Engineer: The target is the bacterial flagellar assembly factor FliW: MKINTTRFGEIEIEEGKIIEFPLGIPGFAHLKRYILLDYKDPIKWLHAVDDPDIAFIVAEPFVLFPDYSLTIEDDIEEFLEIKDALDTAILVILNVTEGQLNANLKAPIVVNTSKFKAMQIILDDDRYSFRVPVSSIPSAND

The starting minibinder is: GKRIKITLTLEPTIDDGRDYWILVITYRVSDENGENVVEYPYSLSLKTKEKALAFVQQAANDNADFTLTLNSGEVIIFKKQ

Backbone model:
């Protein structure tokens, strides 16, 4: 299918790779369908299917923060229909503030990779904050 | 009720040889006592300053009056309609 994007113009996407956010993303609750687009590995765009202007910068936190760990609670697993840890991917939203790249490690996105269903959660974990500086990005951008 | 505070910074960014405005926005939710704070910092890549300001006006309309501080130090107040 084709979608419009402000950054890339009209692009072709695979409908089977659309990720559903049944609750949306906080502040954007009306946008429920997203696609991952390559940018600069390990960073991707999480782009709204239904709004050409809305995309979030995301990465897998384990690549940027090797000691990152979390426990996904049973109600979240049930909501996302997660049956197996192999069906789970984790993304975090990045931001750039005053030239500093930060990651929201306290509010990861949990993705069921078999059902293409996701939600943003809040960890009950004092180790992580909403703005954790990214010290370096691996230079395997190719 | 919950109070929503939105903090916004606009920065020009060149990406892939094109000029973009990065709208840095923090969607902050707390209880009425200012406790149990959750923050969602975002960087949105918008093509123009006008699109960034339109986004802030919509956020003000959906929530409450909003104050924007530009990188220049200029302060703009958006009123809920």
């Amino acid at each position: 299918m084709k979608i419009n994007t402000t950054r890339f113009g009209e692009i072709e996407i695979e409908e089977g790779k659309i990720i559903e956010f049944p609750l949306g993303i906080p502040g954007f609750a009306h946008l429920k369908r997203y696609i991952l687009l390559d940018y600069k590995d390990p960073i991707k765009w999480l782009h709204a299917v239904d709004d050409p202007d809305i995309a979030f910068i995301v990465a897998e936190p384990f690549v940027l923060f090797p000691d990152y760990s979390l426990t996904i609670e049973d109600d979240i697993e049930e909501f996302l229909e997660i049956k197996d840890a192999l069906d789970t991917a984790i993304l975090v939203i990045l931001n750039v503030t005053e030239g500093q790249l930060n990651a929201n490690l306290k509010a990861p996105i949990v993705v069921n990779t078999s059902k293409f269903k996701a939600m943003q959660i809040i960890l009950d974990d004092d180790r992580y904050s909403f703005r954790v500086p990214v010290s370096s990005i691996p230079s395997a951008n190719d | 009720g919950k109070r929503i505070k939105i903090t916004l910074t606009l920065e020009p960014t060149i990406d892939d040889g094109r000029d973009y405005w990065i709208l840095v926005i923090t969607y902050r939710v707390s209880d009425e006592n200012g406790e149990n704070v959750v923050e969602y910092p975002y960087s949105l890549s918008l093509k123009t300053k006008e699109k960034a300001l339109a986004f802030v006006q919509q956020a003000a309309n959906d929530n409450a009056d909003f104050t924007l501080t530009l990188n220049s130090g200029e302060v703009i107040i958006f009123k809920k309609q």

Analyst: All structures and binding changes here are computed predictions, not experimental observations.

Engineer: What does tyrosine in place of Glu39, on the binder's third strand, do?

Analyst: Predicted binding is greatly reduced. Glu39 forms a salt bridge with the target's Arg131, rests against Phe130 and hydrogen-bonds through its backbone to Asn104. The variant has no reliable bound structure, so blaming the lost charge is an inference.

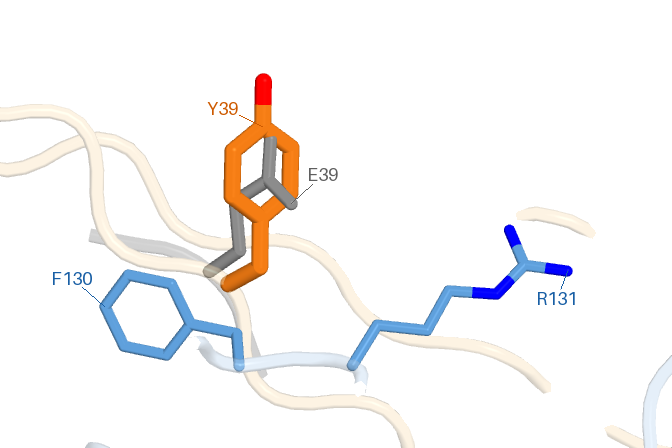
Tyrosine (orange) in place of Glu39 (gray), with target residues Phe130 and Arg131 in blue. Only one of the repeated predictions is pictured each time, with dashes for its possible hydrogen bonds; the discussion ignores those that don't recur across predictions.

Engineer: And leucine in place of Glu39?

Analyst: The predicted effect is strongly negative, again without a dependable pose. Neither replacement can form the salt bridge with the target's Arg131, suggesting that bulk cannot stand in for charge here.

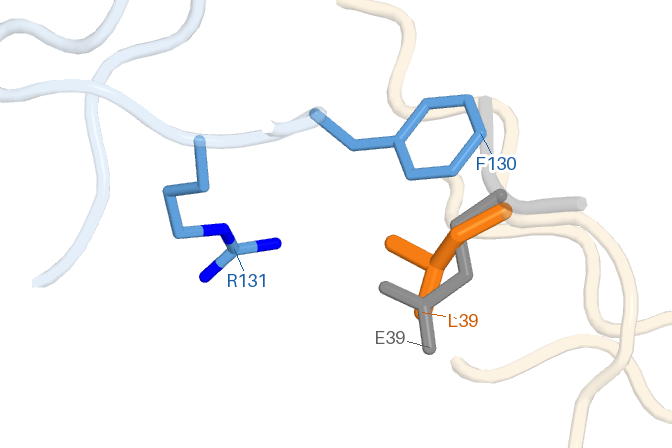
Leucine in place of Glu39, beside target Phe130 and Arg131.

Engineer: What about phenylalanine in place of Tyr40 and lysine in place of Ser43, on the same strand?

Analyst: The modelled interaction gets much weaker. Tyr40 lies against the target's Pro26, Gln120 and Ile122, while Ser43 meets its Asn95 and hydrogen-bonds to its Val96 backbone. This design cannot be placed confidently, and it doesn't separate the two substitutions.

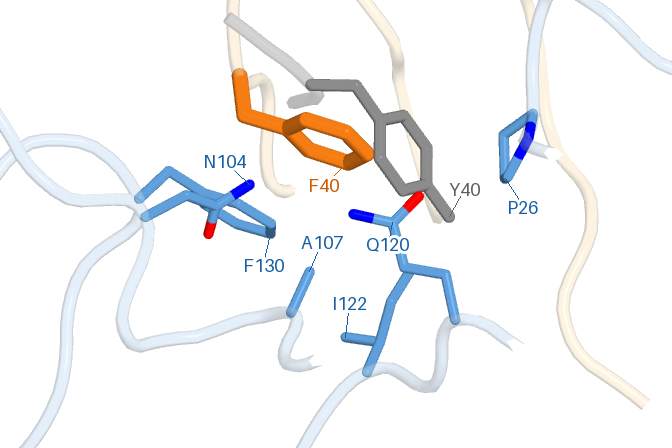
Phenylalanine in place of Tyr40, among target residues including Pro26, Gln120 and Ile122.

Engineer: On the second strand, tryptophan in place of Tyr20 and asparagine in place of Val24?

Analyst: Predicted binding is improved, making this the best design so far. Tyr20 leans on the target's Arg7 and hydrogen-bonds to its backbone. Tryptophan gives up that bond, but its broader ring covers Thr6 as well as Arg7. Either residue at position 24 only grazes the target's Val96 and Thr97. Both substitutions carry forward, their separate contributions unresolved.

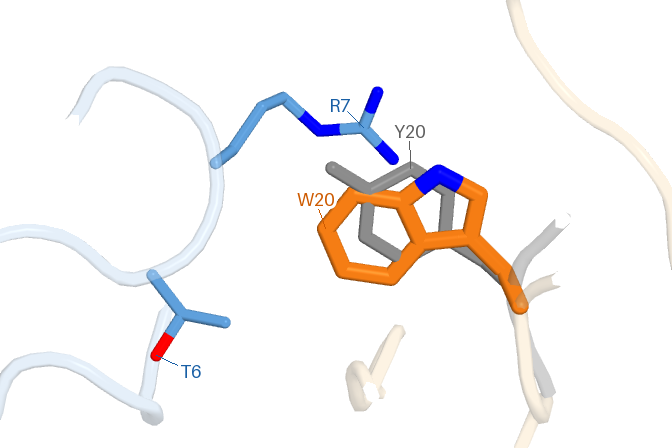
Tryptophan in place of Tyr20, with target Thr6 and Arg7.

Engineer: Next, phenylalanine in place of both Ser45, on the third strand, and Ala59, in the helix?

Analyst: The predicted effect is strongly positive, and both join the best design so far. Ser45 hardly reaches the target, whereas Phe45 settles against its Trp45, plausibly burying aromatic surface. Ala59 has no lasting contact, and Phe59 just brushes the target's Gly27 and Phe28. Binder Glu11 also gains a hydrogen bond to the target's Glu98 backbone, and binder Asp15 gains contact with target Tyr39. Neither substitution can take sole credit.

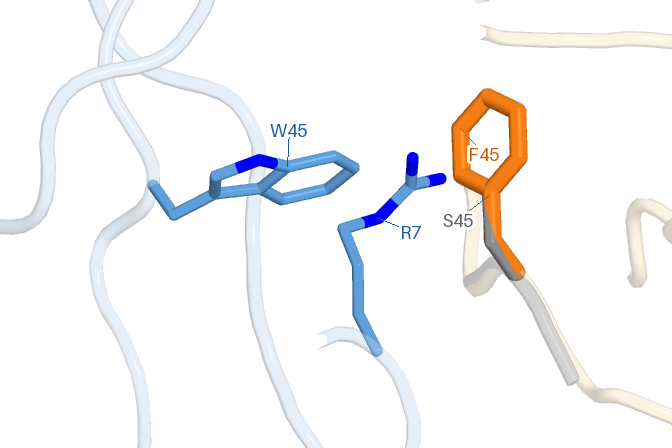
Phenylalanine in place of Ser45, with target Arg7 and Trp45.

Engineer: How about histidine in place of the loop residue Asp16, with serine in place of Asn24?

Analyst: Predicted binding is sharply reduced. Asp16 forms salt bridges with the target's Arg7 and Lys40, while histidine merely skims its Tyr39 and Lys40. The binder's neighbouring Asp15 loses its hold on those two as well. Serine keeps the hydrogen bond Asn24 now makes to the target's Val96 backbone, so the loop seems the likelier cause.

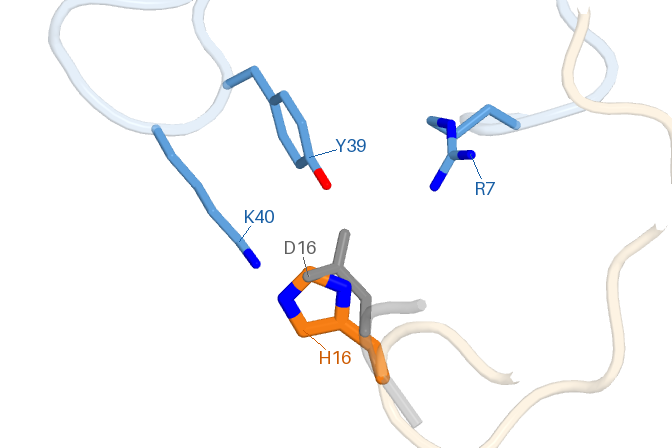
Histidine in place of Asp16, with target Arg7, Tyr39 and Lys40.

Engineer: And isoleucine in place of Asp16, alone?

Analyst: The modelled interaction gets far weaker. Isoleucine makes no stable contact, and binder Asp15 lets go of the target's Arg7 and Tyr39. Both replacements suggest that this loop needs its negative charge to engage the target's basic patch.

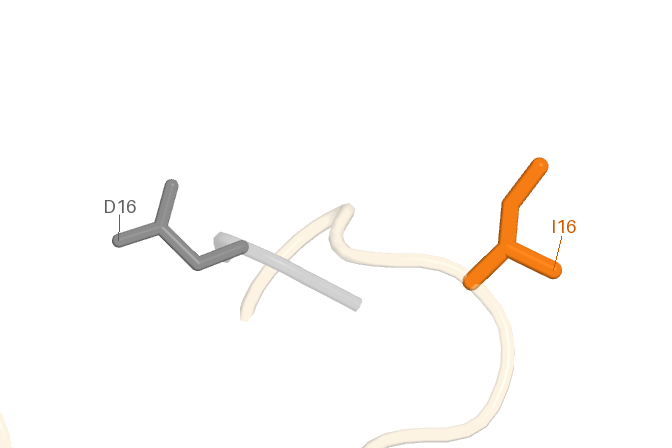
Isoleucine in place of Asp16, with the old binder overlaid on the new pose and no target residue near enough to draw.

Engineer: What does lysine in place of Ser43 do by itself?

Analyst: Its predicted effect is strongly negative, leaving no trustworthy pose. Small serine fits against the target's Asn95 and Val96, where a long, charged side chain probably lacks room. Lysine alone could therefore explain the earlier paired result, leaving phenylalanine at position 40 unjudged.

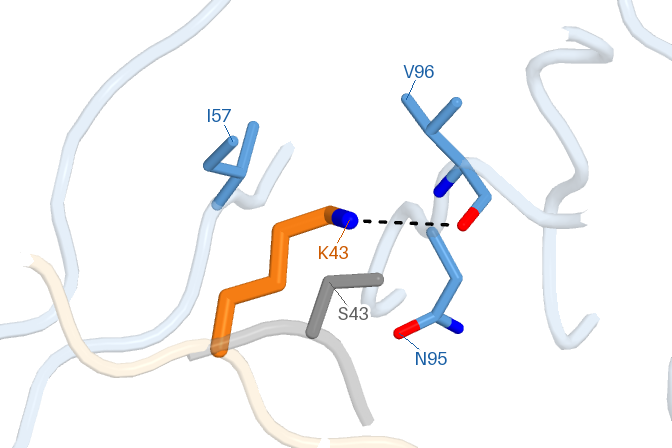
Lysine in place of Ser43, with target Ile57, Asn95 and Val96.

Engineer: Arginine in place of Asp15, on the first strand, and glutamate in place of Tyr42, on the third?

Analyst: Predicted binding is greatly reduced, and the binder's placement becomes uncertain. Asp15 pairs with the target's Arg7 and Lys40, which arginine would likely repel. Tyr42 nestles among the target's Ile25, Phe28, Phe56 and Ile93, a hydrophobic setting ill suited to glutamate, and hydrogen-bonds to its Pro26 backbone. Either substitution could be responsible.

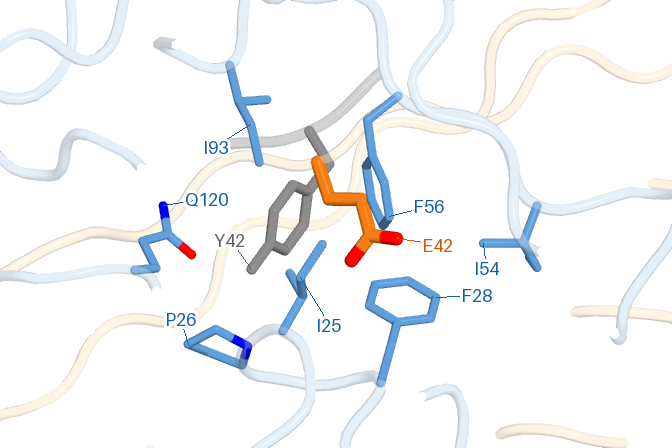
Glutamate in place of Tyr42, overlaid on the earlier design's pose, with target residues including Ile25, Phe28, Phe56 and Ile93.

Engineer: What about phenylalanine in place of Leu46, on the third strand?

Analyst: The modelled interaction gets stronger, so this becomes the best design so far. Both side chains lie against the target's Asp53, and the differences appear nearby. Binder Phe45 and Lys47 gain hydrogen bonds with the target's Arg7, and Phe45 reaches its Ile57, although binder Asp15 and Asp16 lose their salt bridges to Arg7. The larger ring may seat the strand's end more favorably.

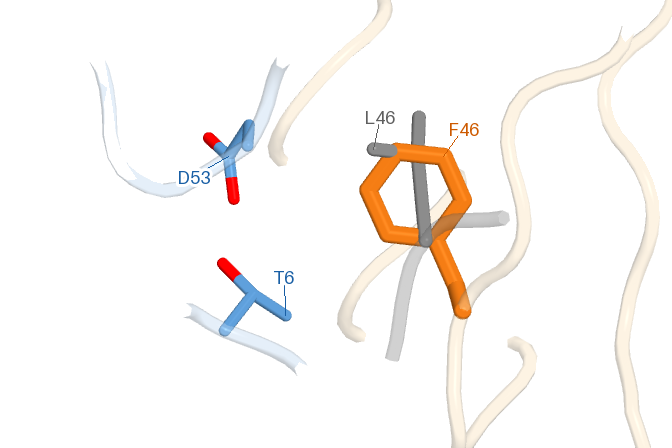
Phenylalanine in place of Leu46, with target Thr6 and Asp53.

Engineer: Serine in place of Asp15, together with tyrosine in place of Trp20?

Analyst: The predicted effect is negative. Serine loses aspartate's hydrogen bond to the target's Tyr39 and salt bridge to its Lys40. Tyrosine doesn't maintain tryptophan's contact with target Arg7, and binder Lys47 releases that residue too. Both substitutions may contribute.

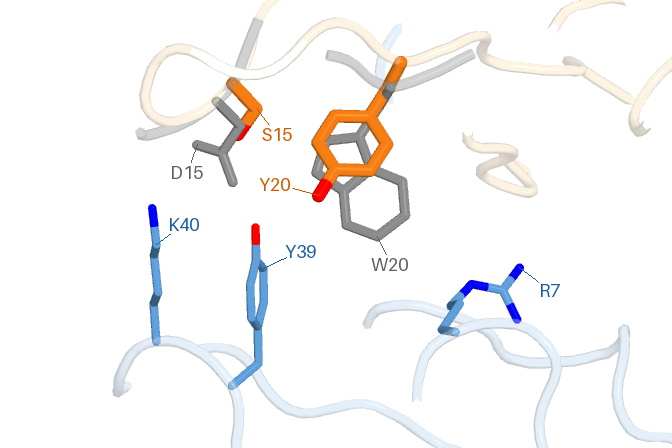
Serine in place of Asp15 and tyrosine in place of Trp20, with target Arg7, Tyr39 and Lys40.

Engineer: And serine in place of Asp15 with alanine in place of Val56, in the helix?

Analyst: Predicted binding is reduced. Here serine keeps the hydrogen bond to the target's Tyr39, but the Lys40 salt bridge is again missing, pointing to charge. Neither residue at binder position 56 steadily contacts the target, though an effect on the binder's fold remains possible.

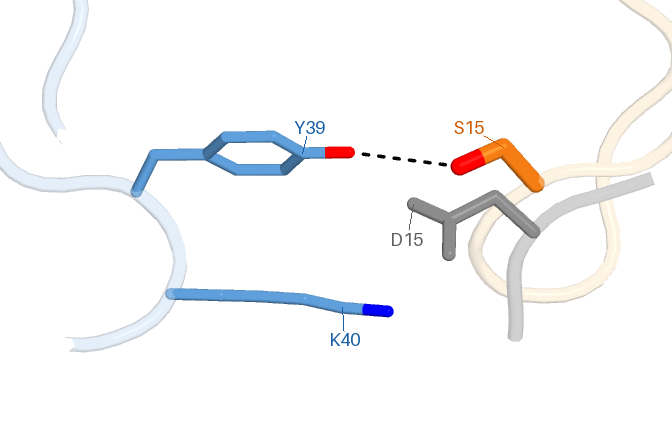
Serine in place of Asp15, with target Tyr39 and Lys40.

Engineer: What about isoleucine in place of Asn24 and aspartate in place of the helix's Phe55?

Analyst: The modelled interaction gets much weaker. Isoleucine cannot make asparagine's hydrogen bond to the target's Val96 backbone. Phe55 rests on the target's Asp53 and Ile54, whereas aspartate loses Ile54 and brings negative charge near Asp51 and Asp53. Repulsion and the missing bond are both plausible causes.

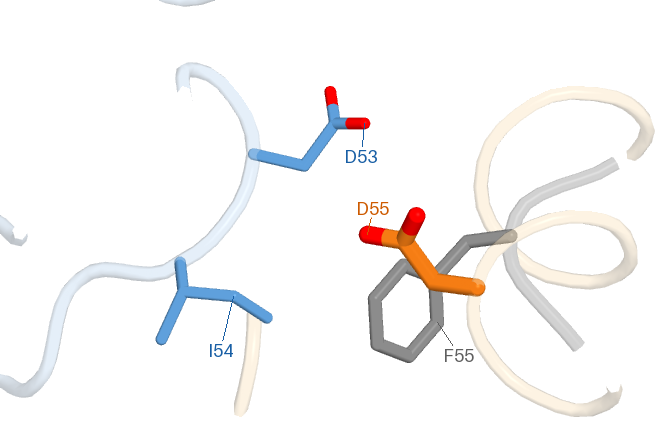
Aspartate in place of Phe55, with target Asp53 and Ile54.

Engineer: Aspartate in place of Asn24, with asparagine in place of Phe46?

Analyst: This design has a large negative predicted effect. Position 24 shifts its hydrogen bond from the target's Val96 backbone to Thr97, and Asn46 scarcely reaches target Asp53. Binder Glu11, Phe45 and Lys47 also lose hydrogen bonds. New contacts elsewhere apparently don't compensate, and the two substitutions' effects cannot be separated.

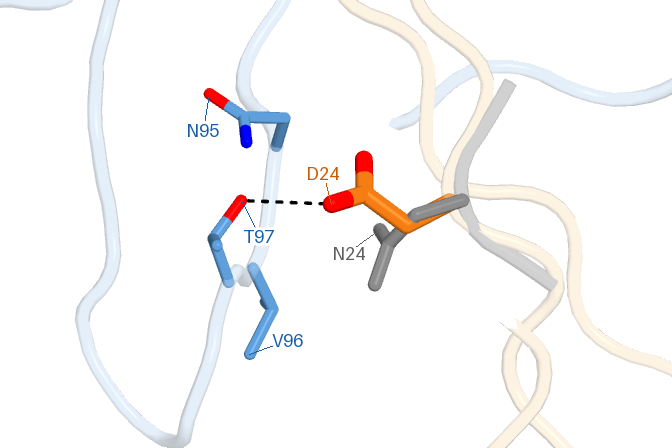
Aspartate in place of Asn24, with target Asn95, Val96 and Thr97.

Engineer: How does tyrosine in place of Trp20 fare alone?

Analyst: Predicted binding is reduced, which isolates a preference for tryptophan. Both rings contact the target's Arg7. Binder Phe45 loses its backbone hydrogen bond to Arg7 while Asp15 regains a salt bridge there, so the contacts don't clearly explain the result.

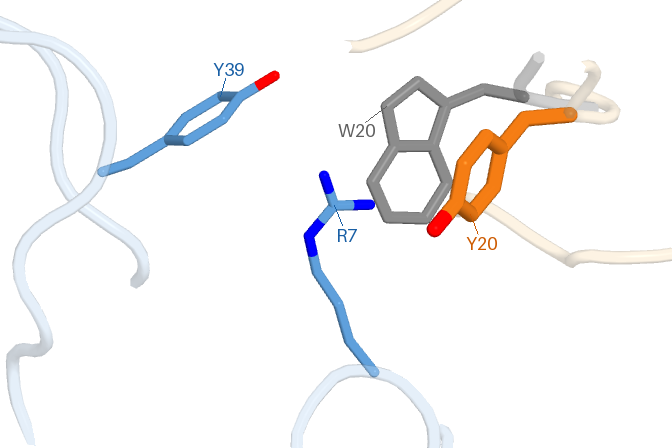
Tyrosine in place of Trp20, with target Arg7 and Tyr39.

Engineer: Arginine in place of Glu11, on the first strand, and threonine in place of Val38, on the third?

Analyst: The modelled interaction gets weaker. Glu11 sits against the target's Thr97 and hydrogen-bonds to its Glu98 backbone, while arginine only brushes that stretch. Threonine keeps valine's contacts with target Ile122 and Phe130, but brings a polar hydroxyl to a hydrophobic patch. Either could be costly.

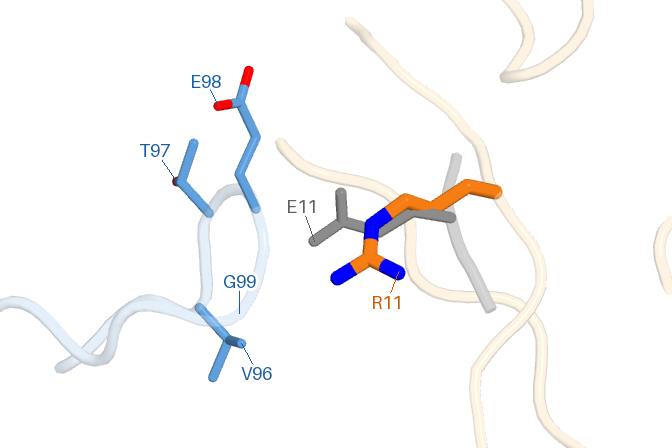
Arginine in place of Glu11, with target Val96, Thr97, Glu98 and Gly99.

Engineer: Which design ranks highest overall?

Analyst: The one carrying Trp20, Asn24, Phe45, Phe46 and Phe59, whose predicted binding is greatly improved over the start, with a confidently modelled interface: GKRIKITLTLEPTIDDGRDWWILNITYRVSDENGENVVEYPYSLFFKTKEKALAFVQQFANDNADFTLTLNSGEVIIFKKQ

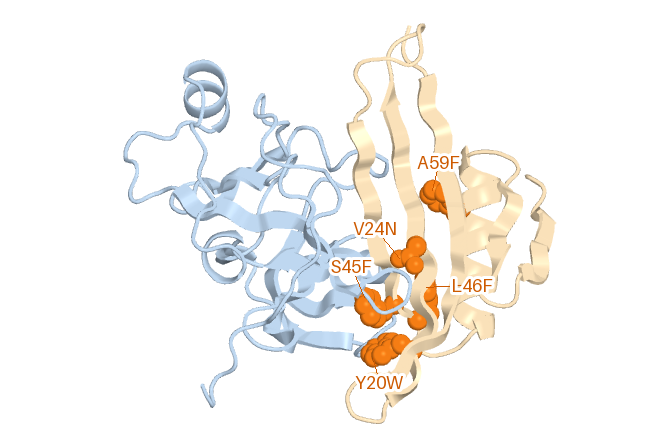
The whole complex, with the target pale blue, the binder pale orange and side chains that differ from the start as orange spheres.

Engineer: What does FliW want from a binder?

Analyst: The predictions favor an interface built on the binder's third strand: acidic Glu39 facing the target's Arg131, aromatic Tyr42 in the hydrophobic pocket, small Ser43, and phenylalanines at 45 and 46. Around it, they favor aspartates at 15 and 16 near the target's Lys40, and tryptophan at 20 against its Arg7. Support for binder Tyr42, Phe45 and Asp15 comes from paired substitutions, as does that for hydrogen-bonding Glu11 and Asn24 and hydrophobic Phe55. The predictions argue against removing the acidic partners of the target's basic residues, putting lysine at 43, burying charge at 42, or placing an acid at 55 beside the target's aspartates.